# Editing a nanobody against a WGR domain-containing protein

The target is a WGR domain-containing protein from Campylobacterales.

Target sequence: MSLSGITKSWIRQLRKLQHQTRAMKLLLKRTVNSKERYYALELIANLFDEYLVIRTYGSCTNTKPTGVISNTYKTLNTAQEAMEKVLHEKQKRGYMSPNQ

Starting nanobody, numbered sequentially along the chain: QVQLQESGGGVVGPGGSLRLACAFSGRDAIFIDLAWFRQTPGEERDFVAAISKSGDRTSYGDFVEGRFTITRDNAKNTVNLQMNFLKPEDTADYYCAALAIDIGFGSYYYWGQGTQVTVSS

The two are predicted to dock like this:
């Protein structure tokens, strides 16, 4: 059973915009040659009942990211699995959560 | 920050047409989905239309019945709603909305301030 309440959600799309959709955000940091870099992972729902995993990365001293990658998944589970895979890969490269 | 500004509202007779525009901007924002909603006093906002980033997917509220068309121009940072065959029931405040990634502030849904459409008999 999905985590949604089992109600007739006749304004589901409207509620996505009025109540802010659920978003998960992870921020990782790594220091390379005395310069701090970031890798942000976000999971959000779009207006078409899909889930985006957005990866934003760059130098913490720059105003713009080096890159932004987005991938779209049809289910929350597949989006979460993709996000976890990326998290694992980045942690192996020395990225760490600043919250520790 | 992300800013959305609607224009193009006004007064029109039944059967008439209006074209709404929304300009969106944000210094470090990436715009994904864009949408229009409408609201009458005392009611919740109703979904009117949405369009994907590439423009290849659109969705409309059931009440639209093929009368409205959403388009976007990513080079000009605008989204438009062409409204044809307007009925008195279409009288409402029309709001532009966006799903945007604002670097440093996270991903959010943003709202414009609204533009009034009045269809008078």
């Amino acid at each position: 059973m999905s985590l949604s309440g089992i109600t007739k959600s006749w304004i589901r799309q409207l509620r996505k915009l009025q109540h802010q959709t659920r978003a998960m955000k992870l921020l990782l940091k790594r220091t390379v040659n005395s310069k701090e870099r970031y890798y942000a992972l976000e999971l959000i729902a779009n207006l078409f009942d899909e889930y985006l995993v957005i990866r934003t990365y760059g130098s913490c001293t720059n105003t713009k990211p080096t890159g932004v990658i987005s991938n779209t998944y049809k289910t929350l589970n597949t989006a979460q699995e993709a996000m976890e895979k990326v998290l694992h890969e980045k942690q192996k490269r020395g990225y760490m959560s600043p919250n520790q | 920050q992300v800013q959305l500004q609607e224009s193009g509202g006004g007064v029109v007779g039944p059967g008439g047409s209006l074209r709404l525009a929304c300009a969106f901007s944000g210094r470090d924002a990436i715009f994904i989905d864009l949408a229009w909603f409408r609201q009458t006093p005392g009611e919740e906002r109703d979904f009117v239309a949405a369009i994907s980033k590439s423009g290849d997917r659109t969705s409309y509220g059931d009440f639209v019945e093929g009368r409205f068309t959403i388009t976007r121009d990513n080079a000009k940072n605008t989204v438009n709603l062409q409204m044809n065959f307007l009925k008195p029931e279409d009288t409402a405040d029309y709001y532009c909305a966006a799903l945007a990634i604002d670097i440093g502030f996270g991903s959010y849904y943003y709202w414009g301030q609204g533009t009034q459409v009045t269809v008078s008999s």

All structures and outcomes here are computed predictions, and no binding has been measured.

## I51R and Y109E

The candidate with I51R and Y109E is predicted to bind about as well as the starting sequence, which remains the working design. Position 51 in CDR2 only grazes target Phe48 with either side chain. In CDR3, Tyr109 packs against target Leu17 and Leu47 and hydrogen-bonds to the Ala45 backbone, whereas glutamate rests against target Leu14. The pose shifts and binder Ser107 loses its backbone hydrogen bond to target Glu42, but new packing by binder Ile32 and Ile101 may compensate.

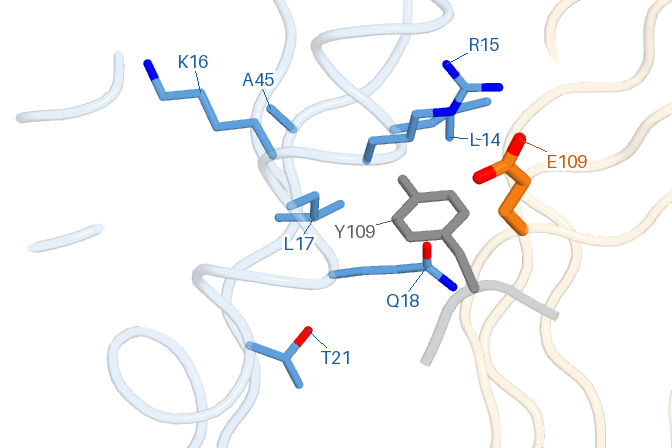
Y109E near target Leu14, Leu17 and Ala45, with the old side chain gray, the new one orange and target residues blue. Throughout, dashed lines are the polar contacts of just the one model drawn; only those that persist from model to model count as bonds in the text.

## I32L, G104R and S107A

With I32L, G104R and S107A, the binder's predicted hold loosens, and the edits are dropped. Before the change, Ile32 in CDR1 brushes target Leu52, Gly104 in CDR3 has no steady partner, and Ser107 hydrogen-bonds to target Glu42 and packs against Ile44. The candidate has no reliable pose, leaving the cause open.

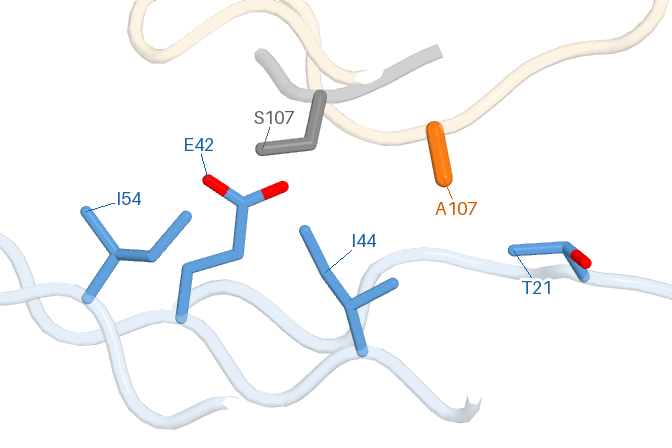
S107A beside target Glu42 and Ile44.

## D33F and A35L

The verdict on D33F with A35L is a predicted destabilization of binding, so neither is kept. Both sit in CDR1, where Asp33 lies against target Leu47 and Phe48 and hydrogen-bonds to the Leu47 backbone, while Ala35 skims Leu47. The new placement is uncertain, but phenylalanine cannot supply that side-chain bond, and the added bulk may crowd the patch.

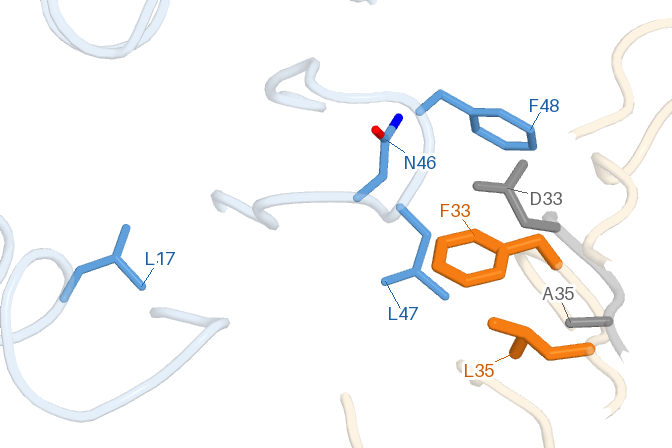
D33F and A35L near target Leu47 and Phe48.

## S59T, I103L and S107A

The S59T, I103L and S107A candidate is expected to bind more avidly and becomes the working design. In CDR2, Thr59 keeps serine's contact with target Phe48 and adds Trp10, perhaps through its extra methyl group. Leu103 in CDR3 packs on target Pro65 as isoleucine does. Ala107 gives up serine's side-chain bond to target Glu42 and its packing on Ile44, but retains the backbone bond. Binder Asp28 also gains a salt bridge to target Lys64. No single edit can be credited.

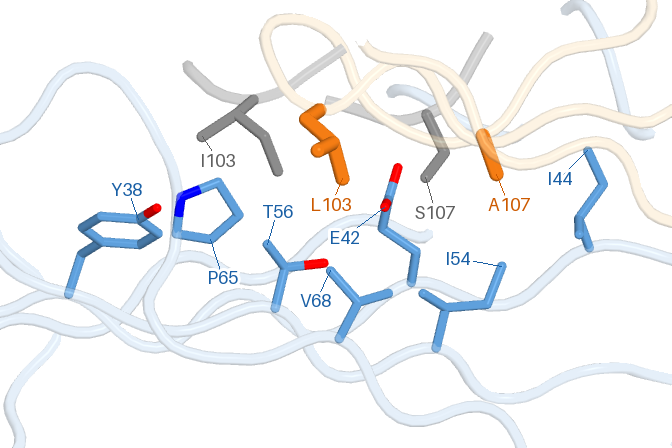
S107A and I103L with target Glu42, Ile44 and Pro65.

## D33A and Y108W

Editing the binder by D33A and Y108W greatly loosens its modelled grip, and both are discarded. Asp33 rests on target Phe48, while Tyr108 in CDR3 lightly meets target Arg22 and Ile44. With no dependable pose to inspect, lost packing at 33 and excess bulk at 108 are both plausible causes.

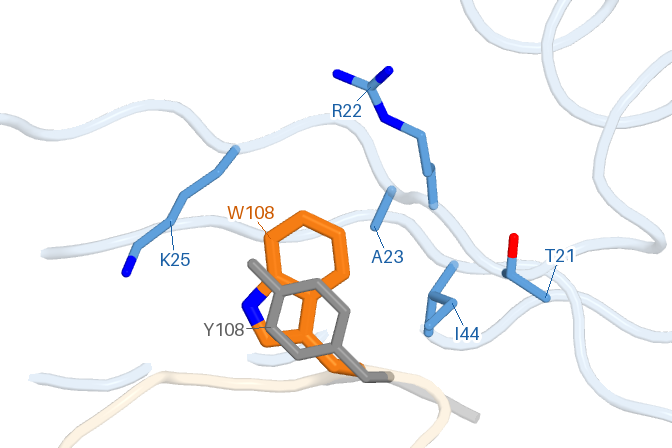
Y108W near target Arg22 and Ile44.

## R57F and L99M

R57F with L99M is a large predicted regression and is set aside. Arg57 in CDR2 both packs on target Phe48 and forms a salt bridge with Glu50, a charge pairing that phenylalanine cannot make. Leu99 in CDR3 sits against target Ile44 and Asn46, where unbranched methionine may fit less well. The resulting complex is too uncertain to interpret.

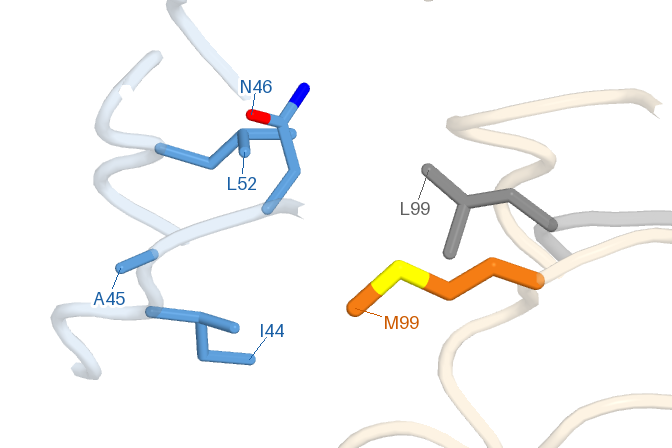
L99M beside target Ile44 and Asn46.

## I51F, L99H and A107H

With I51F, L99H and A107H, the computed hold weakens sharply, so the working design stands. Rings replace Ile51 at the fringe of target Phe48, Leu99 against target Ile44 and Asn46, and Ala107 at target Glu42. No convincing pose emerges, possibly because these rigid groups need more room.

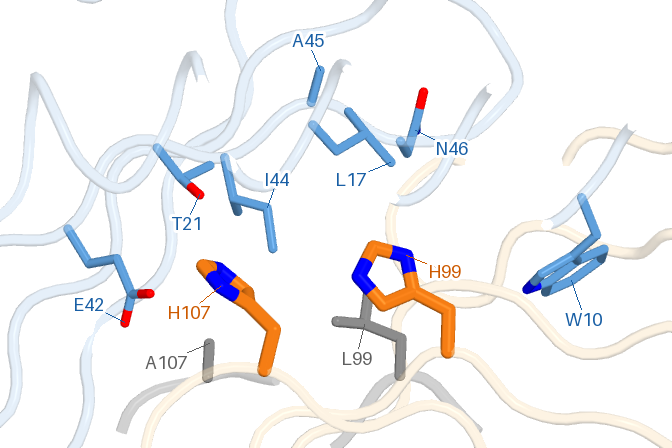
A107H and L99H near target Glu42, Ile44 and Asn46.

## S52E and Y108R

S52E with Y108R is predicted to stabilize binding, and both enter the working design. Glu52 in CDR2 packs on target Phe48 as serine does. Arg108 brushes target Gln20, Thr21 and Ile44, where tyrosine brushes Arg22 and Ile44. In the binder's framework, Phe37 trades target Leu14 for Leu17 and Leu47, and Phe47 also reaches target Leu47. This hydrophobic packing may explain more than the edited residues' own contacts do.

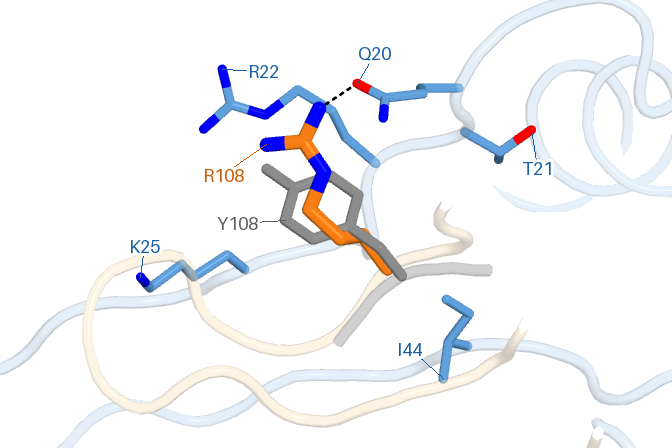
Y108R near target Gln20, Thr21 and Ile44.

## R57D and T59S

The R57D and T59S candidate is expected to bind far less avidly and is not retained. Both original residues pack on target Phe48. The new pose is unresolved, but aspartate would replace the salt bridge to target Glu50 with like charges, and serine lacks threonine's methyl group.

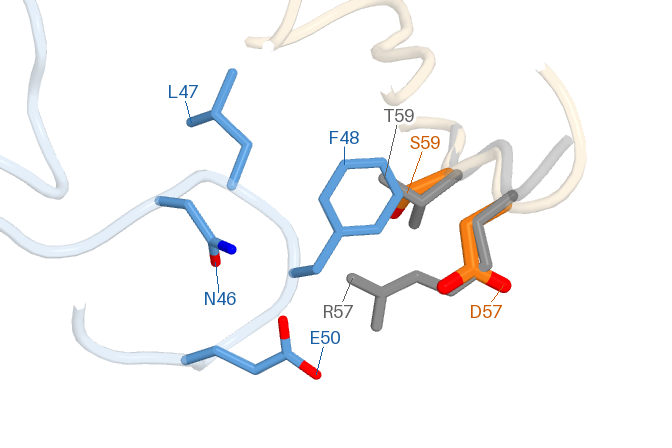
R57D and T59S laid onto the earlier design's pose, beside target Phe48 and Glu50.

## D28Y and L99R

After D28Y and L99R, the predicted grip is much looser, and the pair is rejected. Tyrosine cannot maintain the salt bridge from Asp28 in CDR1 to target Lys64. Arginine brings a charge to where Leu99 packs against target Ile44 and Asn46. Either could matter, and the model cannot place this candidate with confidence.

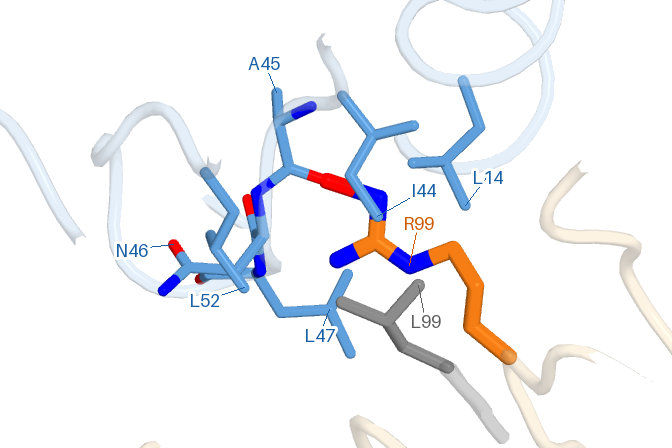
L99R near target Ile44 and Asn46.

## T58N and R108G

T58N with R108G is a predicted improvement and gives the new working design. Position 58 in CDR2 stays at the edge of target Phe48. Gly108 skims target Thr21, Arg22, Ala23 and Ile44, where arginine skims Gln20, Thr21 and Ile44. Binder Tyr109 now packs on target Thr21 and forms a backbone-to-backbone hydrogen bond with it, although binder Phe37 loses target Leu17. Glycine may let CDR3 settle closer, but its effect is not separated from that of T58N.

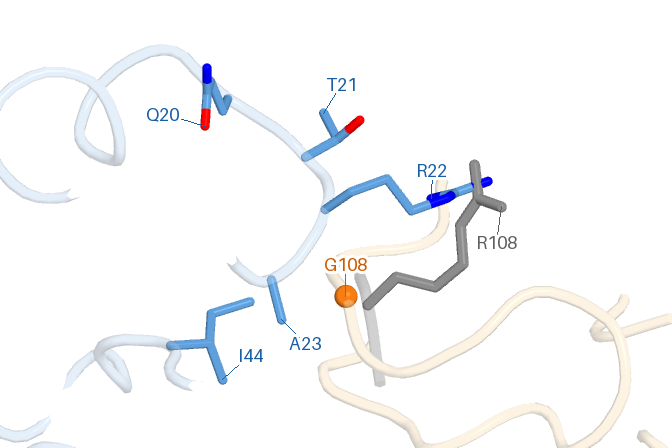
R108G alongside target Thr21, Arg22, Ala23 and Ile44.

## L99Y and G106L

With L99Y and G106L, the modelled hold loosens greatly, and neither edit carries forward. Both enlarge CDR3 residues, Leu99 against target Ile44 and Asn46 and Gly106 just within reach of target Glu42. Crowding or lost loop flexibility is plausible, though there is no trustworthy pose to confirm it.

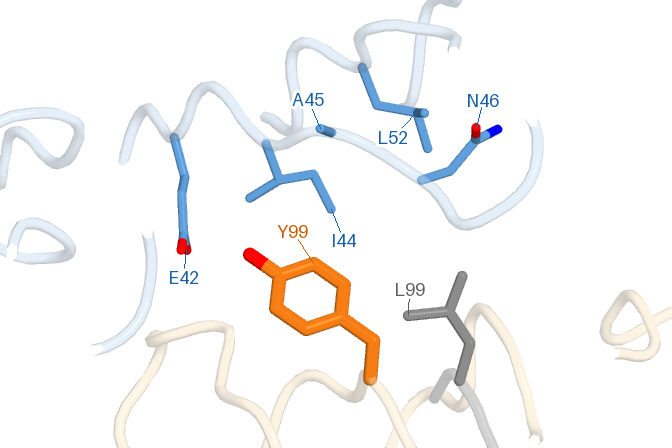
L99Y near target Ile44 and Asn46.

## G106H and A107K

G106H with A107K is predicted to be strongly destabilizing for binding and is dropped. Beside Gly106, Ala107 packs on target Glu42 and makes backbone hydrogen bonds to it and to target Ala23. Lysine could in principle pair with Glu42, yet the candidate finds no clear placement, suggesting that this stretch has little spare room.

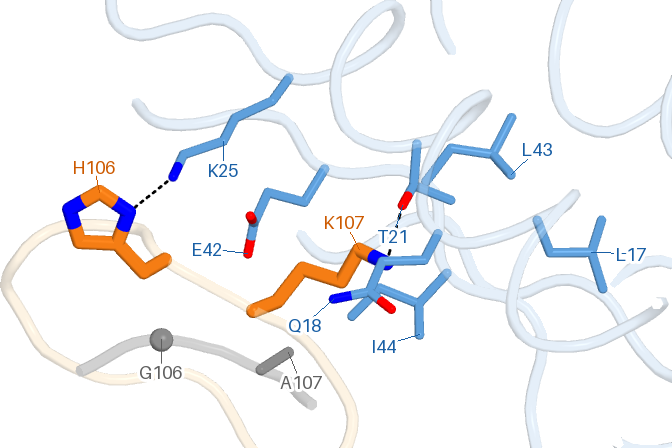
A107K and G106H near target Lys25, Glu42 and Ile44.

## I32M and A107K

The I32M and A107K candidate is expected to bind much less avidly, leaving the working design unchanged. Ile32 by now packs on target Leu52, and methionine alters that hydrophobic fit. The pose is again unreliable. Lys107, common to this candidate and the previous one, is a suspect but is never tested alone.

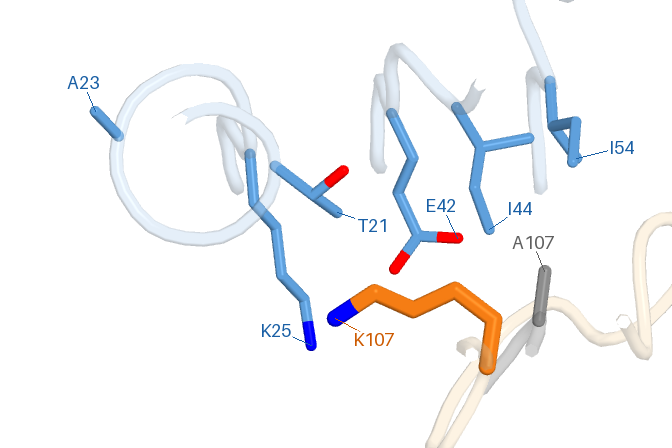
A107K near target Ala23, Glu42 and Ile44.

## R57S and G108S

R57S and G108S together greatly weaken the computed grip and are not adopted. Serine at 57 removes a like charge near target Lys74, but also the salt bridge to Glu50 and the long chain lying on Phe48. Serine at 108 may hinder the approach to target Thr21 through Ala23. No firm pose distinguishes these effects.

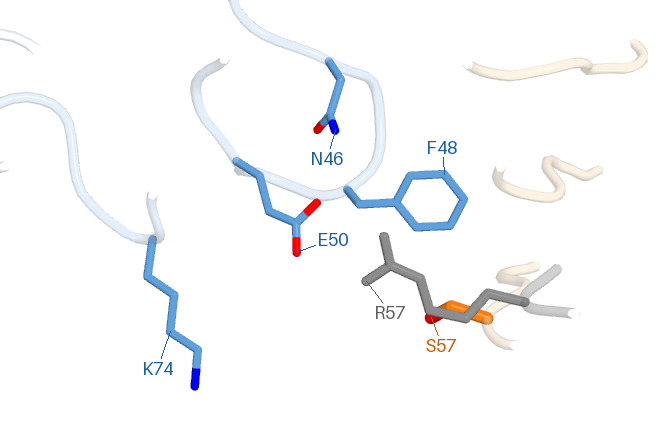
R57S near target Phe48, Glu50 and Lys74.

## A35S and A107S

A35S with A107S is a large predicted regression, and the working design stays. Ser35 grazes target Leu47 as alanine does. Ser107 hydrogen-bonds to target Glu42, but alanine's packing there and its backbone bonds to Glu42 and Ala23 disappear. Binder Tyr109 also loses its backbone bond and packing with target Thr21. The hydroxyl at 107 may displace the loop, although A35S could contribute.

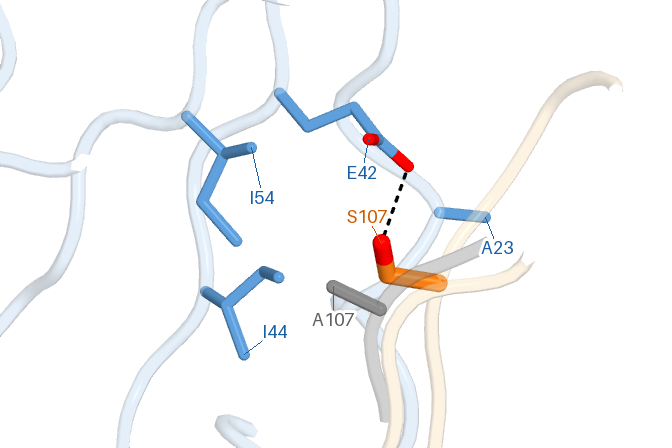
A107S beside target Ala23, Glu42 and Ile44.

## The final design

The best design carries S52E, T58N, S59T, I103L, S107A and Y108G. It has a confidently modelled interface and is predicted to bind far better than the start.

Final sequence: QVQLQESGGGVVGPGGSLRLACAFSGRDAIFIDLAWFRQTPGEERDFVAAIEKSGDRNTYGDFVEGRFTITRDNAKNTVNLQMNFLKPEDTADYYCAALAIDLGFGAGYYWGQGTQVTVSS

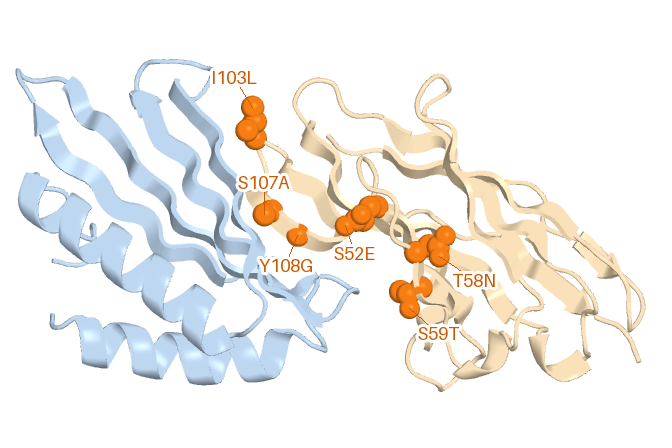
The final complex, with the target pale blue, the binder pale orange and side chains that differ from the start as orange spheres.

## What this target wants

The predictions favor covering the target's Leu47 and Phe48 loop. Binder Phe37, Phe47 and Ala50 meet Leu47, while Asp33, Ala50, Glu52, Arg57 and Thr59 surround Phe48. Position 57 appears to need a long, positive side chain that also reaches target Glu50.

Along the target's strands and a nearby loop, the models favor branched hydrophobic residues: binder Ile30 on Val68, Ile32 on Leu52, Leu99 on Ile44 and Asn46, Ile101 on Ile54, and Leu103 on Pro65.

In CDR3, they favor small residues at 106 to 108. Gly106, Ala107 and Gly108 appear to let the binder's backbone hydrogen-bond to target Thr21, Ala23 and Glu42, with binder Tyr109 packing on Thr21, Ile44 and Leu47.

The predictions argue against bulk at 106 or 107 and against replacing binder Asp33, Ala35, Arg57 or Leu99. Because every candidate combines edits, these preferences remain inferences.